# Substitutions at the interface of a minibinder with a Dabb family protein

The target was a Dabb family protein from Alphaproteobacteria.

Target sequence: MRASLLAGTLALASCAMSVQAEPDTEPHLTHNVFFELKDKDETAVQSLVDACYEYLAPHEGIVYFSAGPRHTDYKREVNDLNFDVALTIVFEDTAAQDAYQVTEPHLQFIEEFNENWASVRVFDSLAPSGSD

Starting minibinder sequence: SSAEAREARRLFDAAEARFDRLMREKRELGVGGEPAFQEEYLRVVKELVRIWLRLKRLKGEGDEDAARLLERVEEVAKQTI

The predicted pose of the binder on its target:
């Protein structure tokens, strides 16, 4: 709320936080995971998406969370089509991501759903946080 | 240590060796995207999670050997999904 009360309006505070990175905070870690399923039917895809929200979204230190099925209409030459569900988590820092890796809900998610995974690709990157 | 903690250690030593072998193969042969590699990788991950859950229970019951082993298992687990 303090950022929203600064020189800008509420809308400006939102924009400032989304587009202006301040190097005085630890960088956010973006954890991207792409799941290819063995059984790709709509129920299996939706079950995994729902599990991402149930088991993974409640973790501490998450700045942004998104999980969803591949958008099948997009088949441009540059599109990689070898996944069925994408998960994106932005953690406030690497320590938050490290803590997430060893939580019981994360382990339960893997134990319960891994039998239908044909492949899993993980991409981790750092970005300026933009928070003040 | 308890018999369960000793069994968990045996299972972890085997799983860690398999994980290390897979990581060497991925690095040296570039096979990380192949179905056979992914299947074995995910099997090892499943095994590590099962060991991890068992060790968390044993640590909660006061088993000190399980608590020490859990630290090793968690360091490997940070390298997974």
């Amino acid at each position: 709320m303090r950022a929203s009360l600064l020189a800008g309006t509420l809308a400006l505070a939102s924009c400032a936080m989304s587009v202006q990175a301040e190097p005085d905070t630890e960088p956010h870690l973006t954890h991207n995971v792409f799941f290819e399923l063995k059984d790709k039917d709509e129920t299996a895809v939706q079950s995994l998406v729902d599990a991402c929200y149930e088991y993974l979204a409640p973790h501490e230190g998450i700045v942004y969370f998104s999980a969803g099925p591949r958008h099948t209409d997009y088949k441009r030459e540059v599109n990689d089509l070898n996944f069925d569900v994408a998960l994106t988590i932005v953690f406030e820092d690497t320590a938050a991501q490290d803590a997430y890796q060893v939580t019981e809900p994360h382990l339960q998610f893997i134990e319960e759903f891994n039998e239908n995974w044909a492949s899993v690709r993980v991409f981790d990157s750092l970005a300026p946080s933009g928070s003040d | 240590s308890s018999a369960e903690a000793r069994e968990a250690r045996r299972l972890f030593d085997a799983a860690e060796a398999r994980f290390d072998r897979l990581m060497r193969e991925k690095r040296e042969l570039g096979v990380g995207g192949e179905p056979a590699f992914q299947e074995e990788y995910l099997r090892v991950v499943k095994e590590l999670v099962r060991i991890w859950l068992r060790l968390k229970r044993l640590k909660g019951e006061g088993d000190e050997d399980a608590a020490r082993l859990l630290e090793r298992v968690e360091e490997v687990a940070k390298q997974t999904i």

All structures and binding outcomes described here were computed, and none was measured experimentally.

## 1. L42V + E74D + A77G

The binder substitutions L42V + E74D + A77G left predicted affinity about level with the starting design, which was retained. In helix 2, L42 had rested against target W117, S119 and V120, whereas the shorter valine only grazed that region. In helix 3, D74 preserved the contact with target V102, and position 77 remained at the fringe of target Q101.

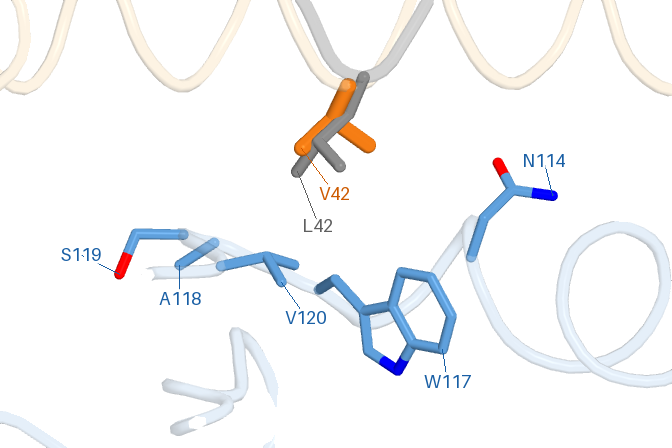
L42V beside target N114, W117, S119 and V120, with the old side chain in gray, the new one in orange and target residues in blue. Each close-up shows one of several predicted models, with close polar atoms joined by dashes; only those that persist from model to model count as bonds in the text.

## 2. V49L + W52M + T80Y

V49L + W52M + T80Y scored alongside the starting design and was not kept. The binder shifted: position 49 held target L107 but lost I110 and E111, position 52 retained only target V102, and loop position 80 lost its backbone hydrogen bond to target Q101. New interactions, including a salt bridge from binder E39 to target K38, may have compensated.

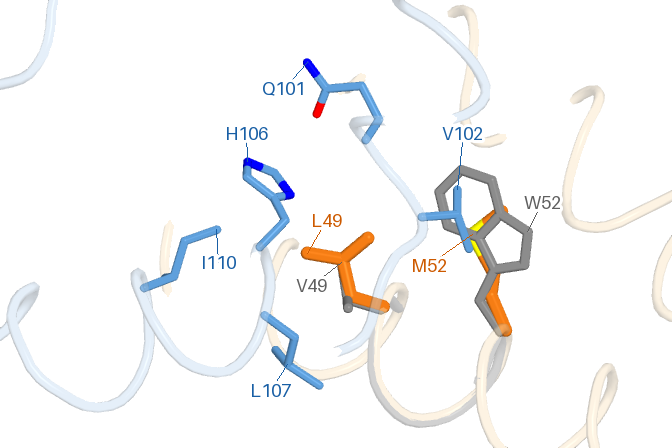
V49L + W52M near target Q101, V102, L107 and I110, with the old binder superimposed on the new pose.

## 3. K46R + I81G

K46R + I81G made no appreciable difference to predicted binding, so the starting design stood. Arginine conserved the salt bridge to target E115 and added a hydrogen bond to target N114. Glycine gave up the terminal isoleucine's contacts with target H106, W117 and V120, so the two substitutions may have offset each other.

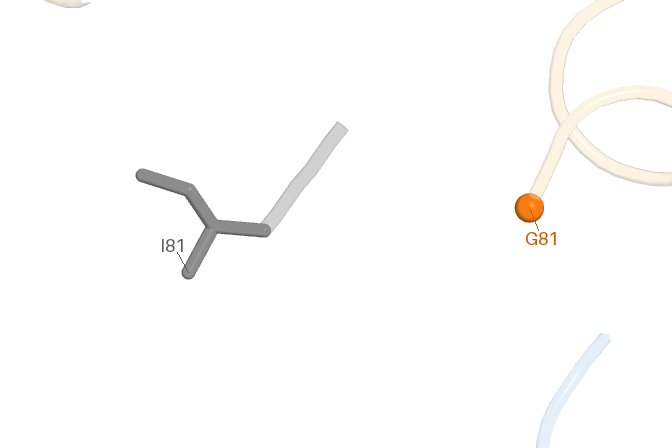
I81G, with the old binder superimposed on the new pose and no target residue near enough to be drawn.

## 4. K46N + V49M + I81Q

With K46N + V49M + I81Q, predicted affinity fell far below that of the starting design, and the variant was discarded. It could not be placed reliably on the target, leaving no contacts to interpret. Removing the charge that paired with target E115 while altering two hydrophobic contact residues may have been too disruptive.

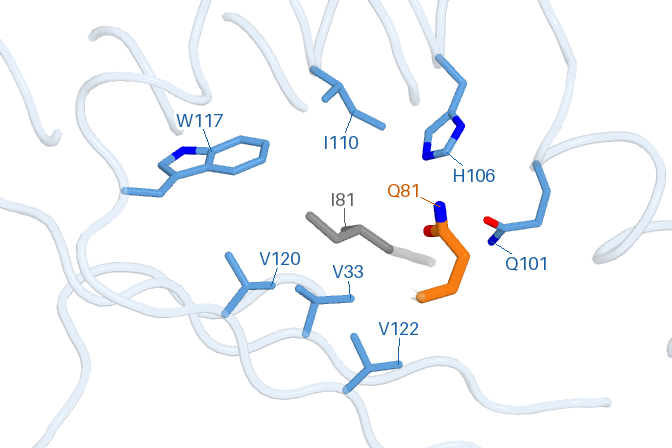
I81Q among target residues including H106, I110, W117 and V120.

## 5. V49Y + T80N

V49Y + T80N was a poorer predicted binder than the starting design and was set aside. Its binding geometry was uncertain. Binder V49 had sat against target L107, I110 and E111, where a tyrosine might have been too bulky, although its effect could not be separated from that of T80N.

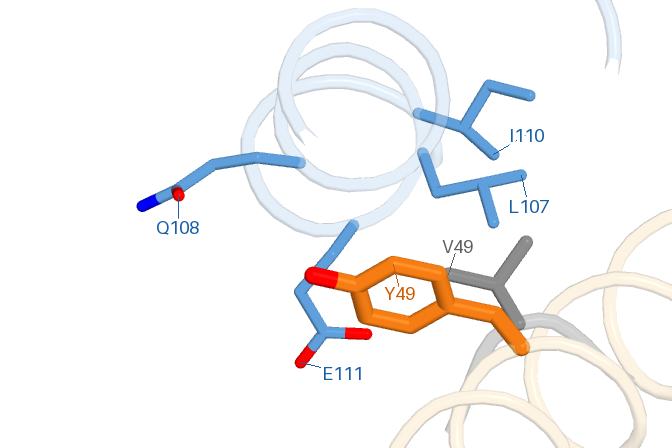
V49Y beside target L107, Q108, I110 and E111.

## 6. Q38H

Predicted affinity was essentially unchanged by Q38H, which was not adopted. This helix 2 position still contacted target S119 but no longer hydrogen-bonded to the backbone of target V120. That bond therefore seemed dispensable, at least with histidine in the starting design.

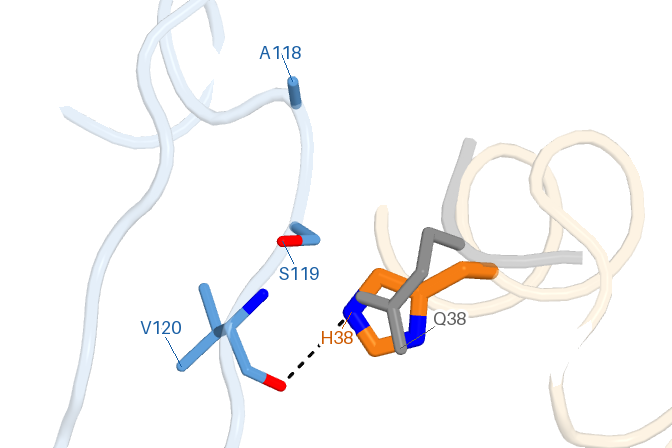
Q38H next to target A118, S119 and V120.

## 7. A3P

A3P scored about the same as the starting design, which remained the best design so far. Neither residue at this helix 1 position made a lasting contact with the target, which probably explained the tolerance. Small rearrangements appeared elsewhere, such as binder W52 exchanging target V102 for E104.

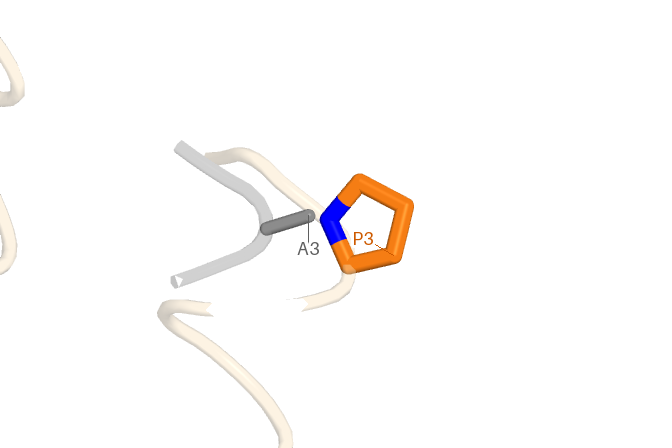
A3P, with no target residue close enough to be shown.

## 8. K46Q + K78Y

K46Q + K78Y brought a predicted gain and became the best design so far. Glutamine traded the salt bridge with target E115 for a hydrogen bond to the backbone of target E111, a natural role for a neutral amide. Tyrosine reached target D98 with a hydrogen bond while keeping the backbone bond to target Q101. Binder L42 also acquired a backbone hydrogen bond to target N114. Either substitution, or both, could have been responsible.

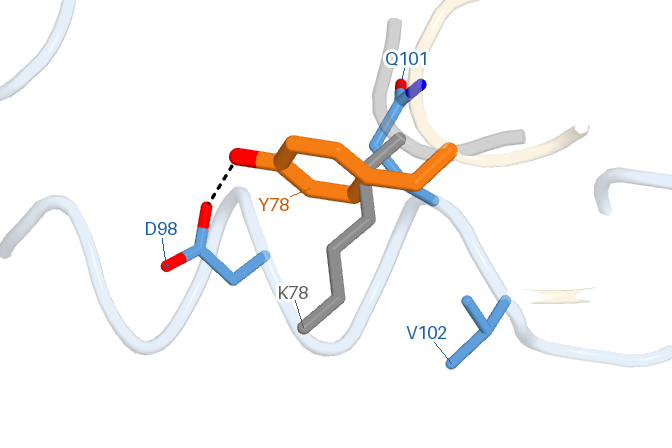
K78Y beside target D98, Q101 and V102.

## 9. L42V + Y78R

L42V + Y78R scored far below the trial 8 design and was rejected. No dependable model of the complex emerged. Shortening residue 42 beside target W117 and removing the tyrosine that met target D98 were both plausible causes, though L42V had been tolerated in a different combination in trial 1.

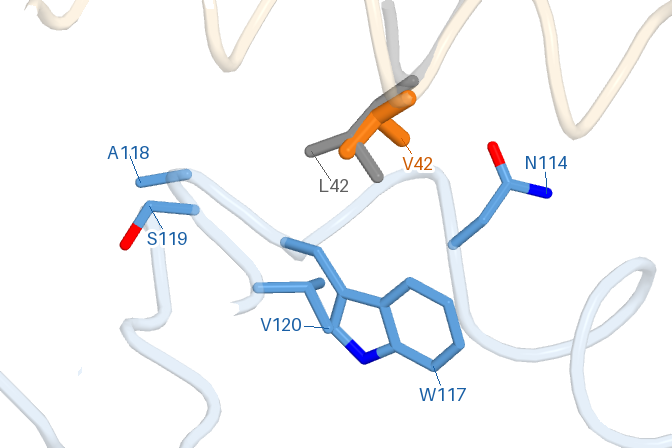
L42V near target N114, W117, S119 and V120.

## 10. L42T

L42T alone caused a large predicted loss, leaving the trial 8 design in place. The variant's position on the target was unresolved, but the trial isolated the importance of binder residue 42. Threonine is shorter and more polar than leucine and probably covered the surface around target W117 poorly.

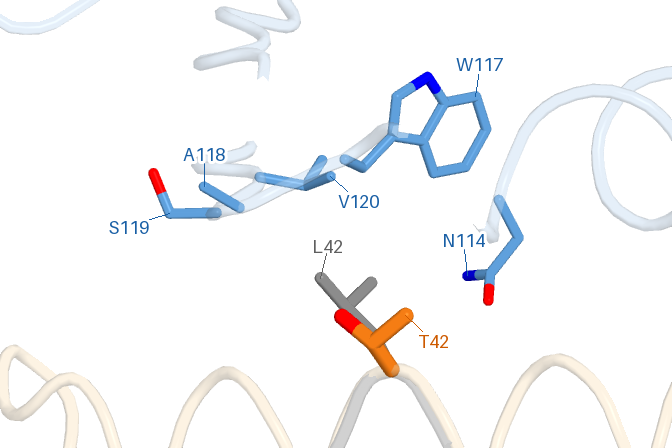
L42T near target N114, W117, S119 and V120, with the variant overlaid on the earlier design's pose.

## 11. L42V + V49E

Predicted affinity dropped steeply with L42V + V49E, and the trial 8 design was again retained. Without a trustworthy bound structure, the cause could only be inferred. Besides shortening residue 42, the pair put a negative charge where valine had faced the target's hydrophobic L107 and I110 and acidic E111.

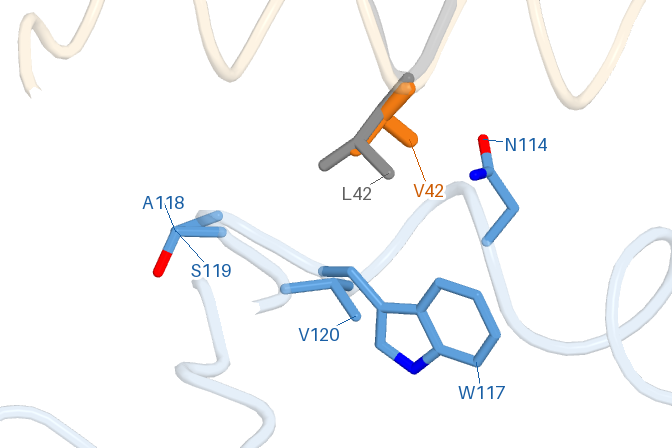
L42V beside target N114, W117, S119 and V120, with the variant overlaid on the earlier design's pose.

## 12. A77L

A77L raised predicted affinity far above that of the trial 8 design and was carried forward with K46Q + K78Y. Alanine had made no persistent contact, whereas leucine extended from helix 3 to target L107. Burying this hydrophobic side chain apparently outweighed losses elsewhere, including the contacts of binder W52 with target V102 and binder L53 with target L107.

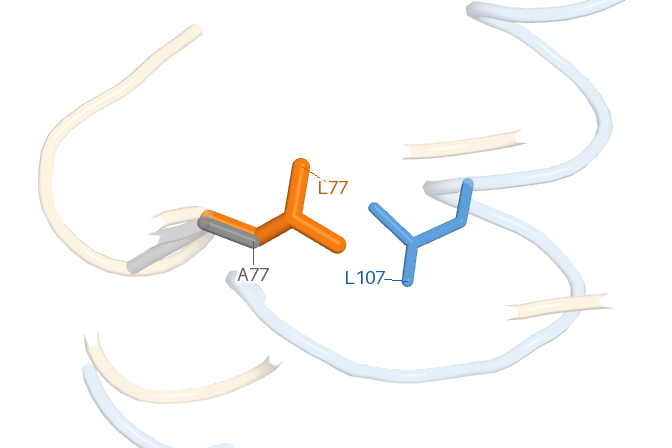
A77L next to target L107.

## 13. Q38W + E39L + I81T

Q38W + E39L + I81T was a much poorer predicted binder than the trial 12 design and was dropped. Tryptophan lay against target S119 and V120 without glutamine's hydrogen bond, and binder L39 merely brushed target K38. Threonine kept target I110 but lost W117, V120 and the backbone bonds to Q101 and H106, while binder T80 also released target Q101. A loosened C-terminus may have contributed, although I81G had been tolerated alongside K46R.

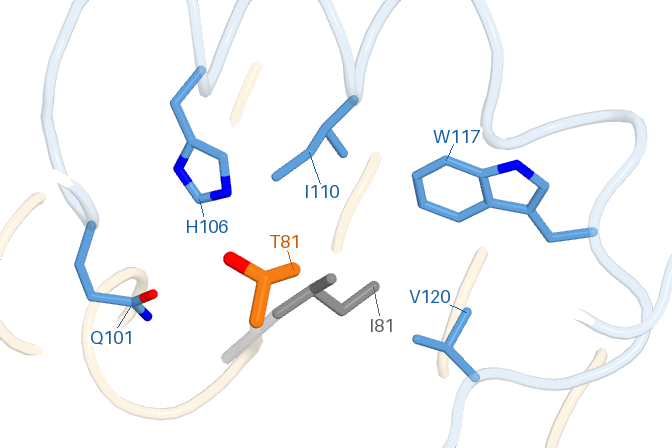
I81T among target Q101, H106, I110, W117 and V120.

## 14. Q38Y + Q46K + R50K

Q38Y + Q46K + R50K produced a large predicted loss, so the trial 12 design remained the best design so far. Positions 38 and 46 lost their hydrogen bonds to the target backbone at V120 and E111, respectively. K46 restored a salt bridge to target E115, but K50 did not reproduce arginine's bridges to target E111 and E115. The combined erosion of polar contacts was a likely cause.

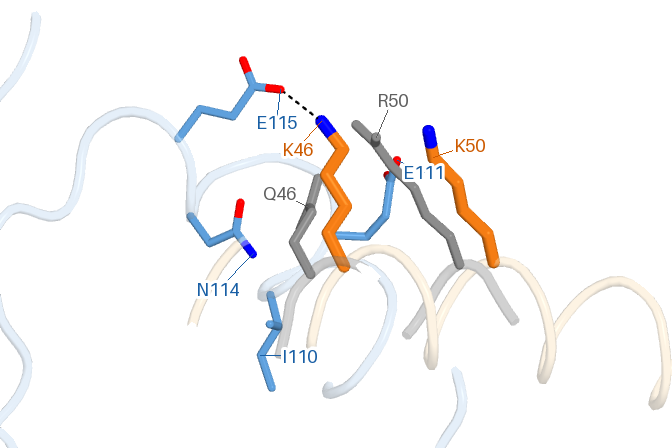
Q46K + R50K facing target I110, E111, N114 and E115.

## 15. Y41W + E74D + Y78K

Y41W + E74D + Y78K scored above the trial 12 design, and all three substitutions were kept. In helix 2, the larger tryptophan reached target V120 where tyrosine had made no stable contact, and binder L42 gained contact with target S119 and V120. D74 stayed against target V102, and the restored K78 exchanged target D98 for V102 while keeping its backbone bond to Q101. Better burial of target V120 was a plausible explanation, but Y41W was not tested alone.

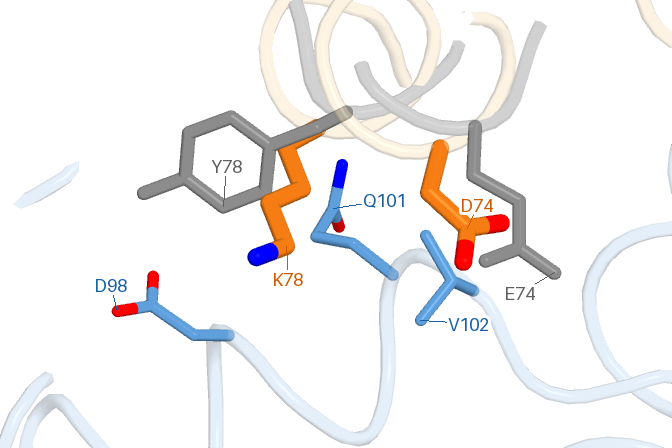
Y78K + E74D near target D98, Q101 and V102.

## 16. Q38I + L53F

With Q38I + L53F, predicted affinity fell sharply from the trial 15 design, and neither substitution was kept. In helix 2, phenylalanine spread across target E104, L107, Q108 and E111, where leucine had met only E111. However, isoleucine could not supply the hydrogen bond to target V120, and binder L42 lost its bond to target N114 and its contacts with S119 and V120. Broader contact with the target helix apparently did not make up for these losses.

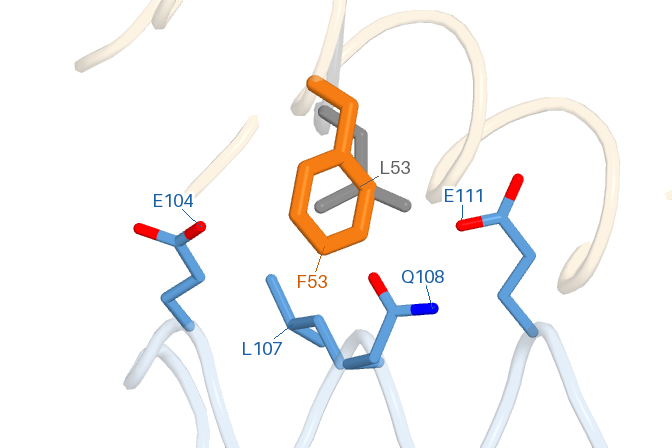
L53F against target E104, L107, Q108 and E111.

## The final design and the target's preferences

The best design overall came from trial 15. It differed from the start by Y41W + K46Q + E74D + A77L and was a far better predicted binder, with a confidently modelled interface.

Final sequence: SSAEAREARRLFDAAEARFDRLMREKRELGVGGEPAFQEEWLRVVQELVRIWLRLKRLKGEGDEDAARLLERVDEVLKQTI

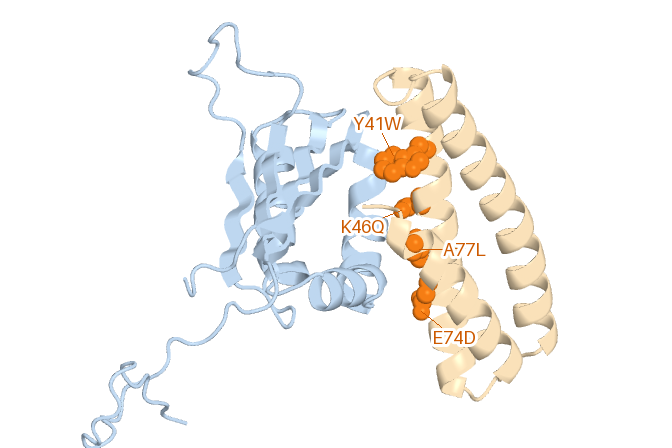
The final complex, with the target in pale blue, the binder in pale orange and side chains that differ from the start as orange spheres.

The predictions favored hydrophobic coverage of two target regions. Around the helical L107 and I110, the binder used a compact V49, an aromatic W52 and a leucine at 77, the only substitution to show a gain on its own. Around target W117 and V120, it used W41, L42 and I81, with the clearest evidence for leucine at 42.

The favored polar contacts were glutamines at 38 and 46 bonding to the target backbone, and arginine at 50 pairing with target E111. The binder's C-terminal backbone bonded to target Q101 and H106, with either lysine or tyrosine accommodated at 78 and either acidic residue at 74.

The predictions argued most directly against a short polar residue at 42. Valine there, tyrosine or glutamate at 49, hydrophobic replacements at 38, polar residues at 81, lysine at 50 and phenylalanine at 53 also warranted caution, although they accompanied predicted losses only in combination with other substitutions.